Exploring a nanobody's interface with ribosome hibernation promoting factor

The nanobody in this study covered a patch of beta strands on ribosome hibernation promoting factor from Gammaproteobacteria. It was a chemically mixed surface, where a leucine and a tyrosine lay among histidines, threonines, a lysine and several acidic side chains. All structures and binding effects were computed rather than measured.

The target sequence: MQITITDDGIKVTDALKQYILDKFKRLERITHKTTTIHITLSLENLDQVAKALVHTHGTEFYASAENESLYPAIDTLIDRIEQQINKHKQKIKEKRHDRSEKYGPEESKEL

The starting nanobody: EVQLVESGGGLVQPGGSLRLSCTTSTSLSSIFAVGWYRQAPGKQRELVASIFNDGVENYADSMKGRFTISRDNARNTVFLEMNNLTTEDTAVYYCNAKLFRRGRPPSDYWGQGTQVTVSS

The predicted pose of the binder on its target:
């Protein structure tokens, strides 16, 4: 799993970098080993904004979160990404079950 | 709303090269990521390469070393240079733009696609 962190107007300390890496490590259990994650941190109109794009095994997930404080914004971001991944995995599980009993079309890309 | 127009597809022999272009209706600096995707008949659409507004590039593992993504902000254009093409690269190639706007859901825009055919 490869994680890239960039910023625009926010100082990324070693502590902040480690916090982000530790938080996103929990995605390893629900993603492929070749997963790439691009994270951007910025200051927009007094809000701390965190954005992420996750590419994993031909699928992608992306979200943003904002807060007056950066750590809560990061917490919300990872929760949203994790929820999207889990929802996608549940959809595949249900679709596979339906295919075993009846034939259906392939799932469309979700946003 | 962002409109994307792909061009540069066509017929090429194995081992050949093509350069695809994607022109956007808005500034590239306002777009979080521009990506090239491809879809061969009977297969799912797959990522080829992405370029982020911070200049970071991401490539699918199978494309590394053969394909190069780049951009020209002045012309609102993202390029995909494809080298050493094989018949397995035959597909419709799509440009995609991802935007984040404050107070709105993330937006995802697609072009109409351009055909790349690799054949003797």
């Amino acid at each position: 799993m490869q994680i890239t962190i960039t910023d625009d107007g926010i100082k990324v300390t070693d502590a902040l970098k480690q916090y982000i890496l530790d938080k996103f490590k929990r995605l390893e259990r629900i993603t492929h080993k070749t997963t790439t994650i691009h994270i951007t941190l910025s200051l927009e109109n007094l809000d701390q904004v965190a954005k992420a794009l996750v590419h994993t095994h031909g699928t992608e997930f992306y979200a943003s979160a904002e807060n007056e404080s950066l750590y809560p914004a990061i917490d919300t971001l990872i929760d949203r990404i994790e929820q999207q991944i889990n929802k996608h995995k549940q959809k595949i599980k249900e679709k596979r079950h339906d295919r075993s009993e009846k034939y259906g079309p392939e799932e469309s890309k979700e946003l | 709303e962002v409109q994307l127009v792909e061009s540069g597809g066509g017929l090429v022999q194995p081992g050949g090269s093509l350069r695809l272009s994607c022109t956007t209706s808005t500034s590239l600096s306002s777009i979080f990521a521009v990506g090239w995707y491809r879809q061969a008949p009977g297969k799912q659409r797959e990522l080829v390469a992405s370029i982020f507004n911070d200049g970071v590039e991401n490539y699918a593992d199978s494309m590394k070393g053969r394909f190069t993504i780049s951009r020209d902000n002045a012309r609102n254009t993202v390029f995909l240079e494809m080298n050493n093409l094989t018949t397995e690269d035959t597909a419709v190639y799509y440009c995609n733009a991802k935007l984040f706007r404050r107070g709105r859901p993330p937006s995802d825009y697609w072009g109409q696609g351009t055909q790349v055919t690799v054949s003797s």

Residues were numbered sequentially along each chain, without an antibody numbering scheme. Each mutant carried a single replacement in the template, meaning the best design so far, and each replacement fell in one of the binding loops, CDR1, CDR2 or CDR3.

The V56I form of the binder was predicted to grip the target about as tightly as the starting design. Val56, in CDR2, rested against the target's Thr4 and His38, and the larger isoleucine also reached Thr6. That extra reach brought no clear benefit, so the template kept valine.

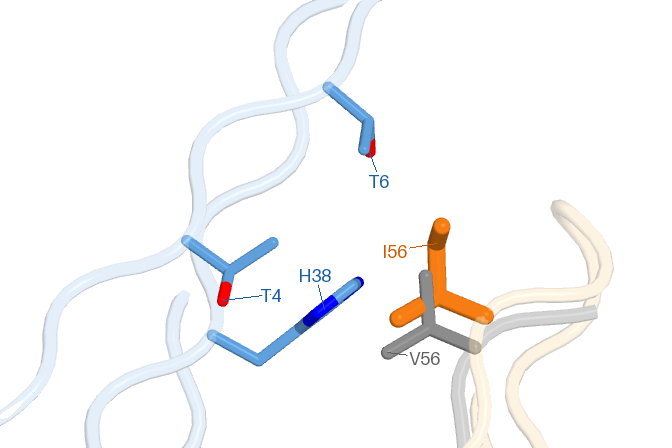
V56I beside the target's Thr4, Thr6 and His38, with the old side chain in gray, the new one in orange and target residues in blue. Only one of the repeated predictions is pictured each time, with dashes for its possible hydrogen bonds; some don't hold up in repeat predictions, and the text doesn't count them.

D108S strengthened predicted binding. Asp108, in CDR3, had held a negative charge near the target's Glu60, whereas the small, neutral serine only grazed the target's Tyr62. Less repulsion, less bulk or both may have helped. This mutant became the template.

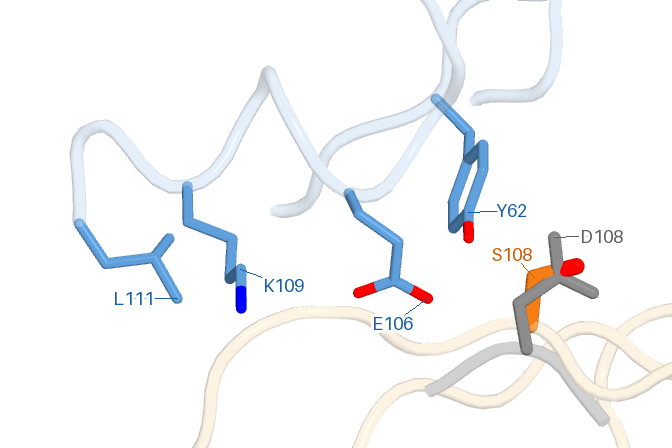
D108S with the target's Tyr62, Glu106, Lys109 and Leu111.

With F100R introduced, binding was expected to weaken sharply. The ring of Phe100, in CDR3, had lain across the target's Lys51, Tyr62, Ala63 and Ser64, and the arginine mutant could not be placed reliably. A flexible, positive side chain was probably a poor substitute for a flat, nonpolar ring beside a lysine.

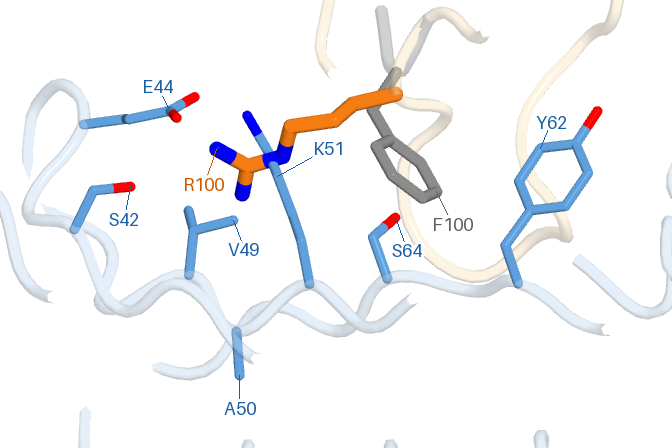
F100R laid onto the earlier design's pose, with target residues including Lys51, Tyr62 and Ser64.

The S107I form gripped the target more tightly in the model. Serine and isoleucine alike only brushed the target's Tyr62 from this CDR3 position, so local contacts did not explain the gain, although the binder's Phe32 picked up a contact with the target's Thr40. S107I joined D108S in the template.

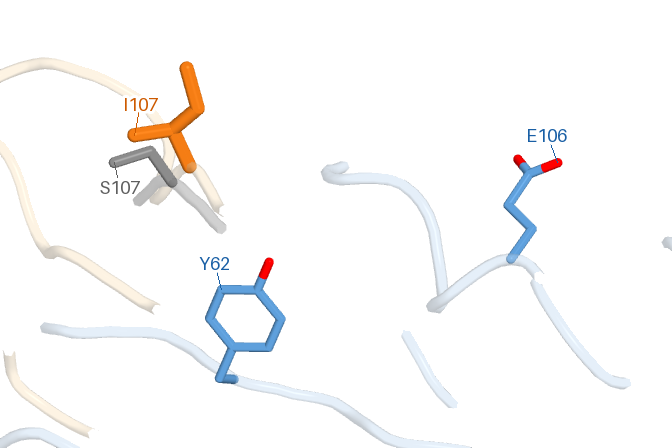
S107I with the target's Tyr62 and Glu106.

F32Q greatly weakened computed binding. Phe32, in CDR1, had nestled against the target's His38, Thr40 and Lys51, and with glutamine there was no dependable bound arrangement. The polar amide presumably could not supply the broad packing surface of the ring.

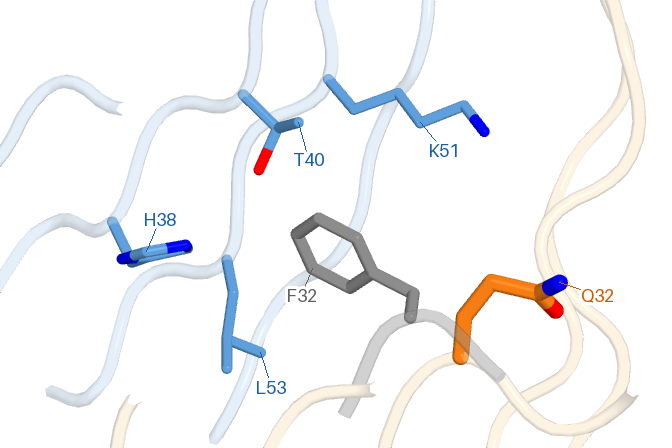
F32Q with the target's His38, Thr40, Lys51 and Leu53.

When S108N was introduced, predicted binding weakened. Where serine had hardly met the target's Tyr62, asparagine pressed against it and formed a hydrogen bond, while the binder's Phe32 lost touch with the target's Thr40. The larger side chain may have nudged CDR3 out of a better position, and serine stayed.

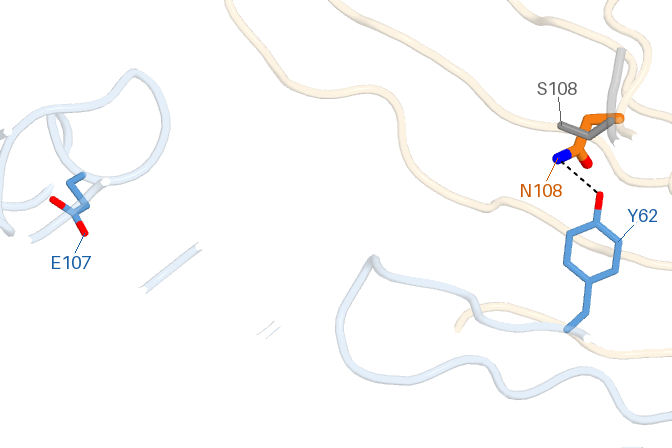
S108N with the target's Tyr62 and Glu107.

The R102D form was predicted to hold the target far less tightly. Arg102, in CDR3, had formed a salt bridge with the target's Asp47. Aspartate instead put a negative charge near the target's Glu44 and Glu66, probably turning attraction into repulsion. The binder's Phe32 again parted from the target's Thr40.

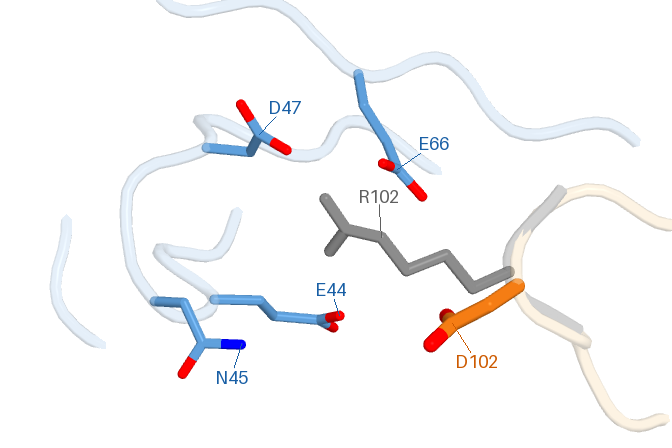
R102D with the target's Glu44, Asn45, Asp47 and Glu66.

R102G weakened modelled binding. Glycine made no lasting contact with the target, so the salt bridge disappeared, as did the packing of the binder's Phe32 against the target's Thr40. The penalty was milder than with aspartate, suggesting that losing the positive charge was costly and reversing it more so. The template kept arginine.

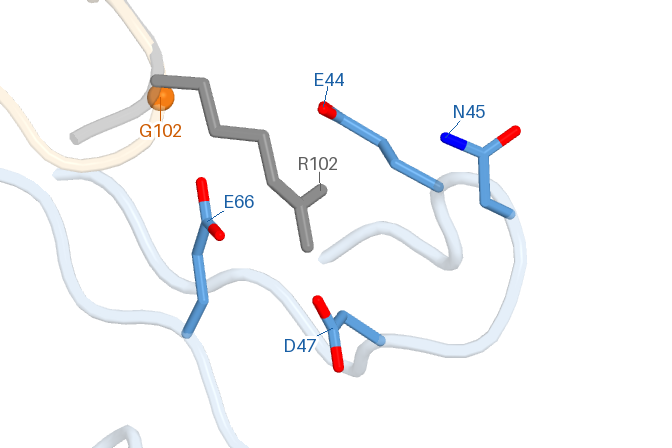
R102G with the target's Glu44, Asn45, Asp47 and Glu66.

With D54N in the binder, binding was expected to fall steeply. Asp54, in CDR2, had hydrogen-bonded to the target's Thr6 and His38, but asparagine kept only the bond to Thr6. The binder's Asn58 took over from Val56 against that histidine, and its Phe32 left the target's Thr40. Since asparagine is nearly the same size as aspartate, the result pointed to a need for the carboxylate itself.

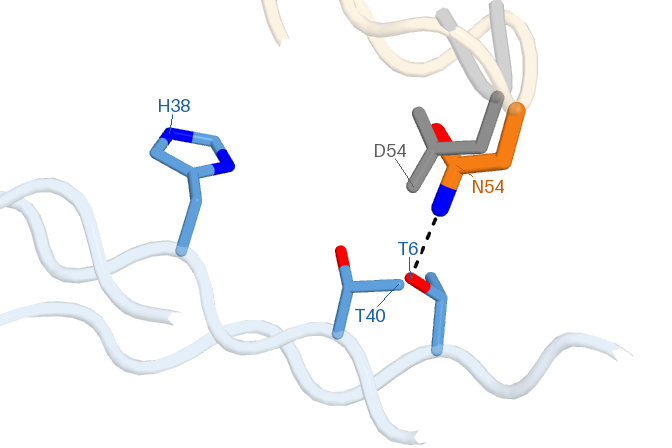
D54N with the target's Thr6, His38 and Thr40.

The D54Q form had a looser predicted grip than the template. The longer, neutral glutamine merely skimmed the target's Thr6, Asp7 and Asp8, without the hydrogen bonds of aspartate, and the binder's Phe32 lost the target's Thr40. The missing bonds offered a likely reason for the decline, though not for why glutamine suffered less than asparagine.

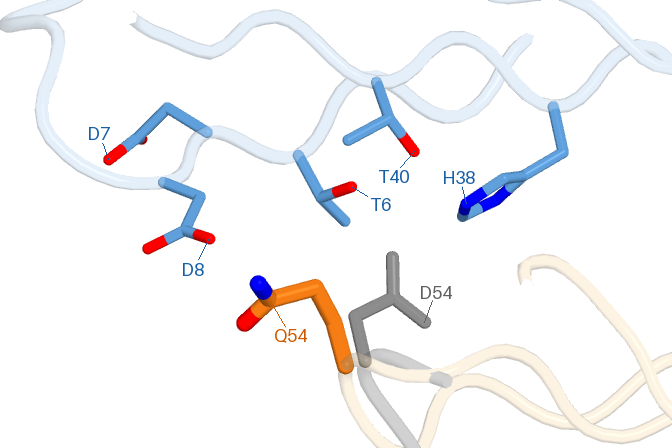
D54Q with the target's Thr6, Asp7, Asp8, His38 and Thr40.

F52P severely weakened predicted binding. Like Phe52 in CDR2, proline touched the target's His38 and Leu53, but the nanobody shifted. Its Leu47 and Ser50 gained contacts with the target's Glu60, while its Tyr37 and Phe32 lost some packing and its Asp54 lost the hydrogen bond to the target's Thr6. Removing the aromatic ring and constraining the backbone could both have contributed.

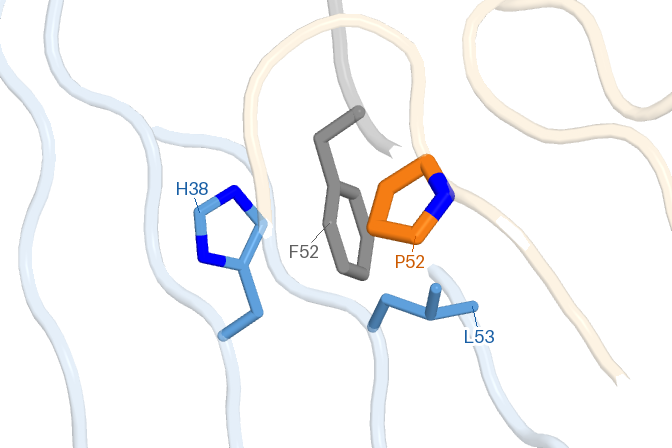
F52P with the target's His38 and Leu53.

Once A33V was introduced, computed binding improved. Ala33, in CDR1, had only just reached the target's Leu53, and valine had no persistent target contact, so the benefit was probably indirect. The binder's Lys98 gained packing against the target's Glu60. Meanwhile the binder's Phe32 left the target's Thr40, which suggested that this contact was dispensable. A33V was carried into the template.

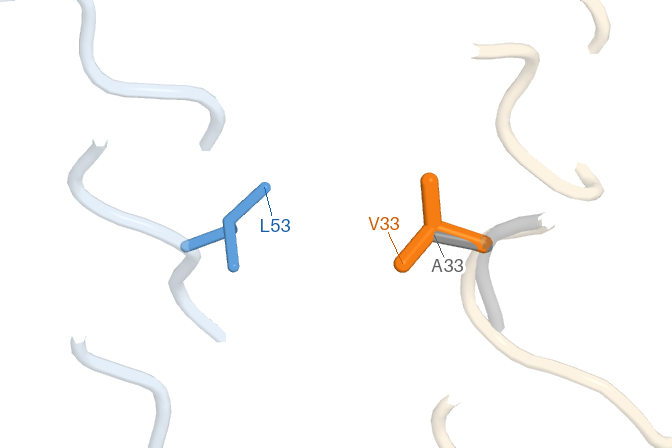
A33V with the target's Leu53.

The P106A form was predicted to grip about as tightly as the template. Alanine, like proline, leaned on the target's Tyr62 from CDR3, so the proline ring seemed unnecessary for that contact. Elsewhere, the binder's Phe32 met the target's His38, and the binder's Arg102 lost a salt bridge it had been making with the target's Glu66. Proline stayed.

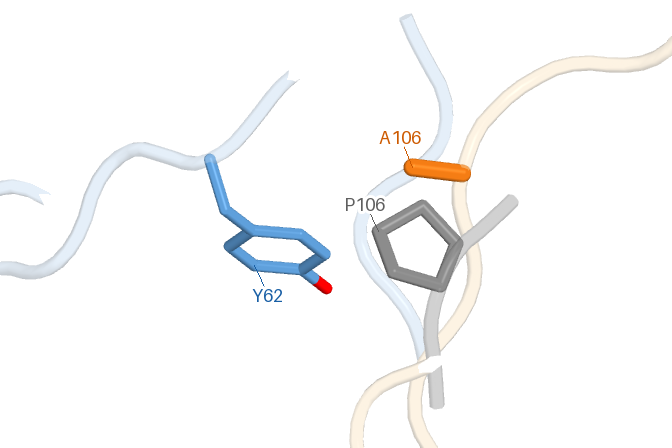
P106A with the target's Tyr62.

F52Y greatly weakened modelled binding. Tyrosine sat against the target's His38 and Leu53 just as phenylalanine had, so the contacts did not explain the loss. One possibility was that the added hydroxyl was hard to accommodate in a snug site.

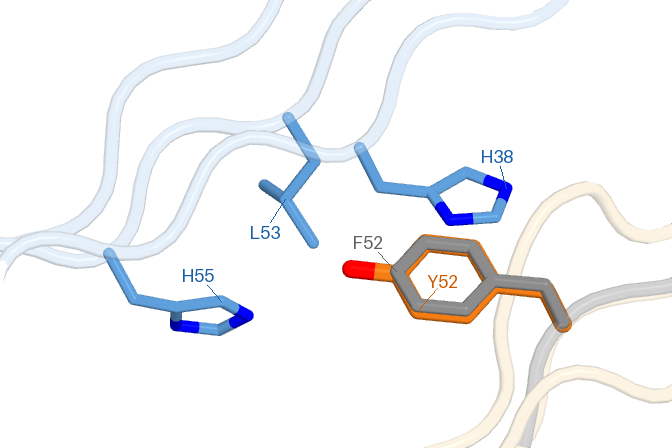
F52Y with the target's His38, Leu53 and His55.

When D54Y was introduced, predicted binding dropped sharply. Tyrosine lay against the target's Thr6 and Thr40 and hydrogen-bonded to the latter, giving up aspartate's bonds to Thr6 and His38. The binder's Phe32 traded the target's Ala52 and Leu53 for Thr40, and the binder's Asn58 replaced Val56 against the target's His38. As with both amides, the new contacts apparently could not make up for the carboxylate.

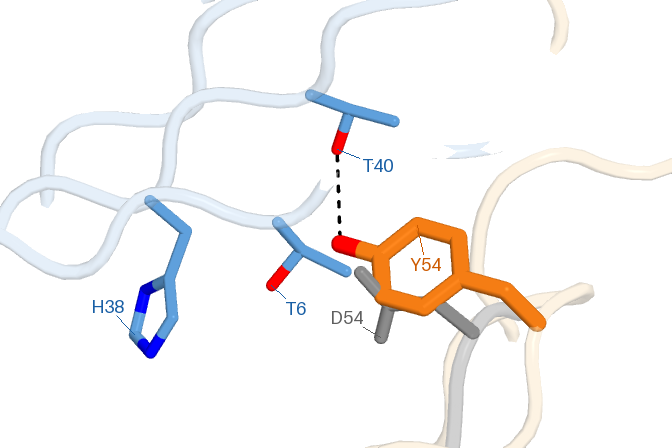
D54Y with the target's Thr6, His38 and Thr40.

The E57T form held the target about equally well in the model. Neither glutamate nor threonine made sustained contact from this CDR2 position, which fitted the neutral result. The template was unchanged.

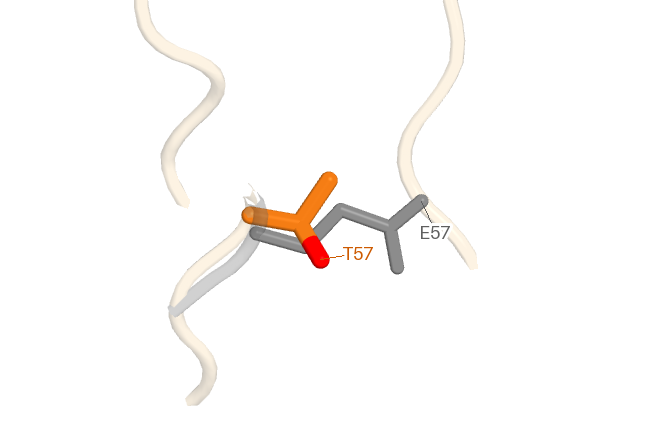
E57T, with no target residue close enough to be drawn.

S108D, a return to the starting residue, weakened predicted binding. This time aspartate packed against the target's Tyr62 and made hydrogen bonds to it, including through the backbone, where serine had made only glancing contact. Because neutral asparagine had also fared worse, charge alone seemed an incomplete explanation, and serine's small size probably mattered. Serine was retained.

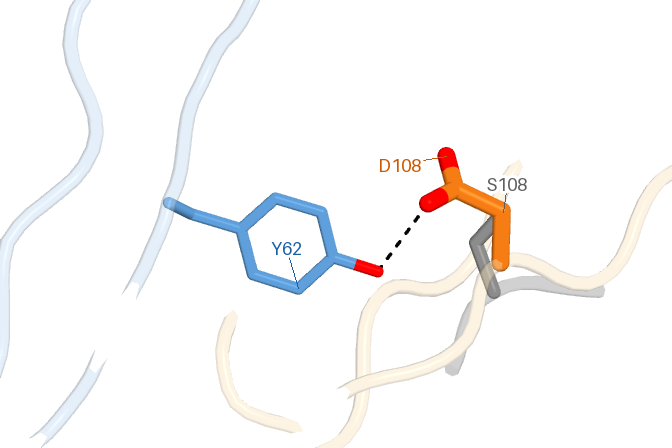
S108D with the target's Tyr62.

The best design overall combined A33V, S107I and D108S. Its predicted binding was far better than that of the starting nanobody, and its interface was modelled with confidence.

The final sequence: EVQLVESGGGLVQPGGSLRLSCTTSTSLSSIFVVGWYRQAPGKQRELVASIFNDGVENYADSMKGRFTISRDNARNTVFLEMNNLTTEDTAVYYCNAKLFRRGRPPISYWGQGTQVTVSS

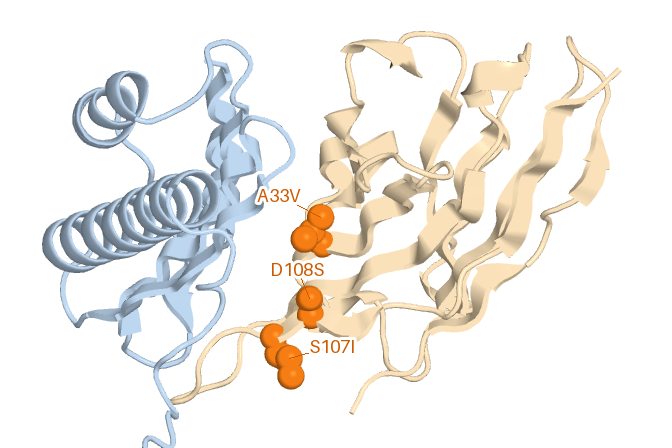
The whole final complex, with the target in pale blue, the binder in pale orange and the side chains changed by A33V, S107I and D108S as orange spheres.

For this target, the predictions favored phenylalanines at binder positions 32, 52 and 100, covering the strands around the target's His38, Lys51, Leu53 and Tyr62. They also favored aspartate at 54, to hydrogen-bond with the target's Thr6 and His38, and a positive arginine at 102, facing the target's Asp47 and Glu66. The binder's Tyr37 and Lys98 engaged the target's Glu60, and the binder's Leu47 met the target's His55, though none of these was varied.

At the margins of the interface, the predictions preferred a small serine at binder position 108 and branched, nonpolar valine and isoleucine at 33 and 107, while tolerating the replacements tried at 56, 57 and 106. They argued against exchanging the phenylalanines for polar side chains or proline, placing negative charge by the target's acidic residues, and adding hydrogen bonds for their own sake. Even near matches, such as tyrosine at 52 or asparagine at 54, carried a large predicted cost.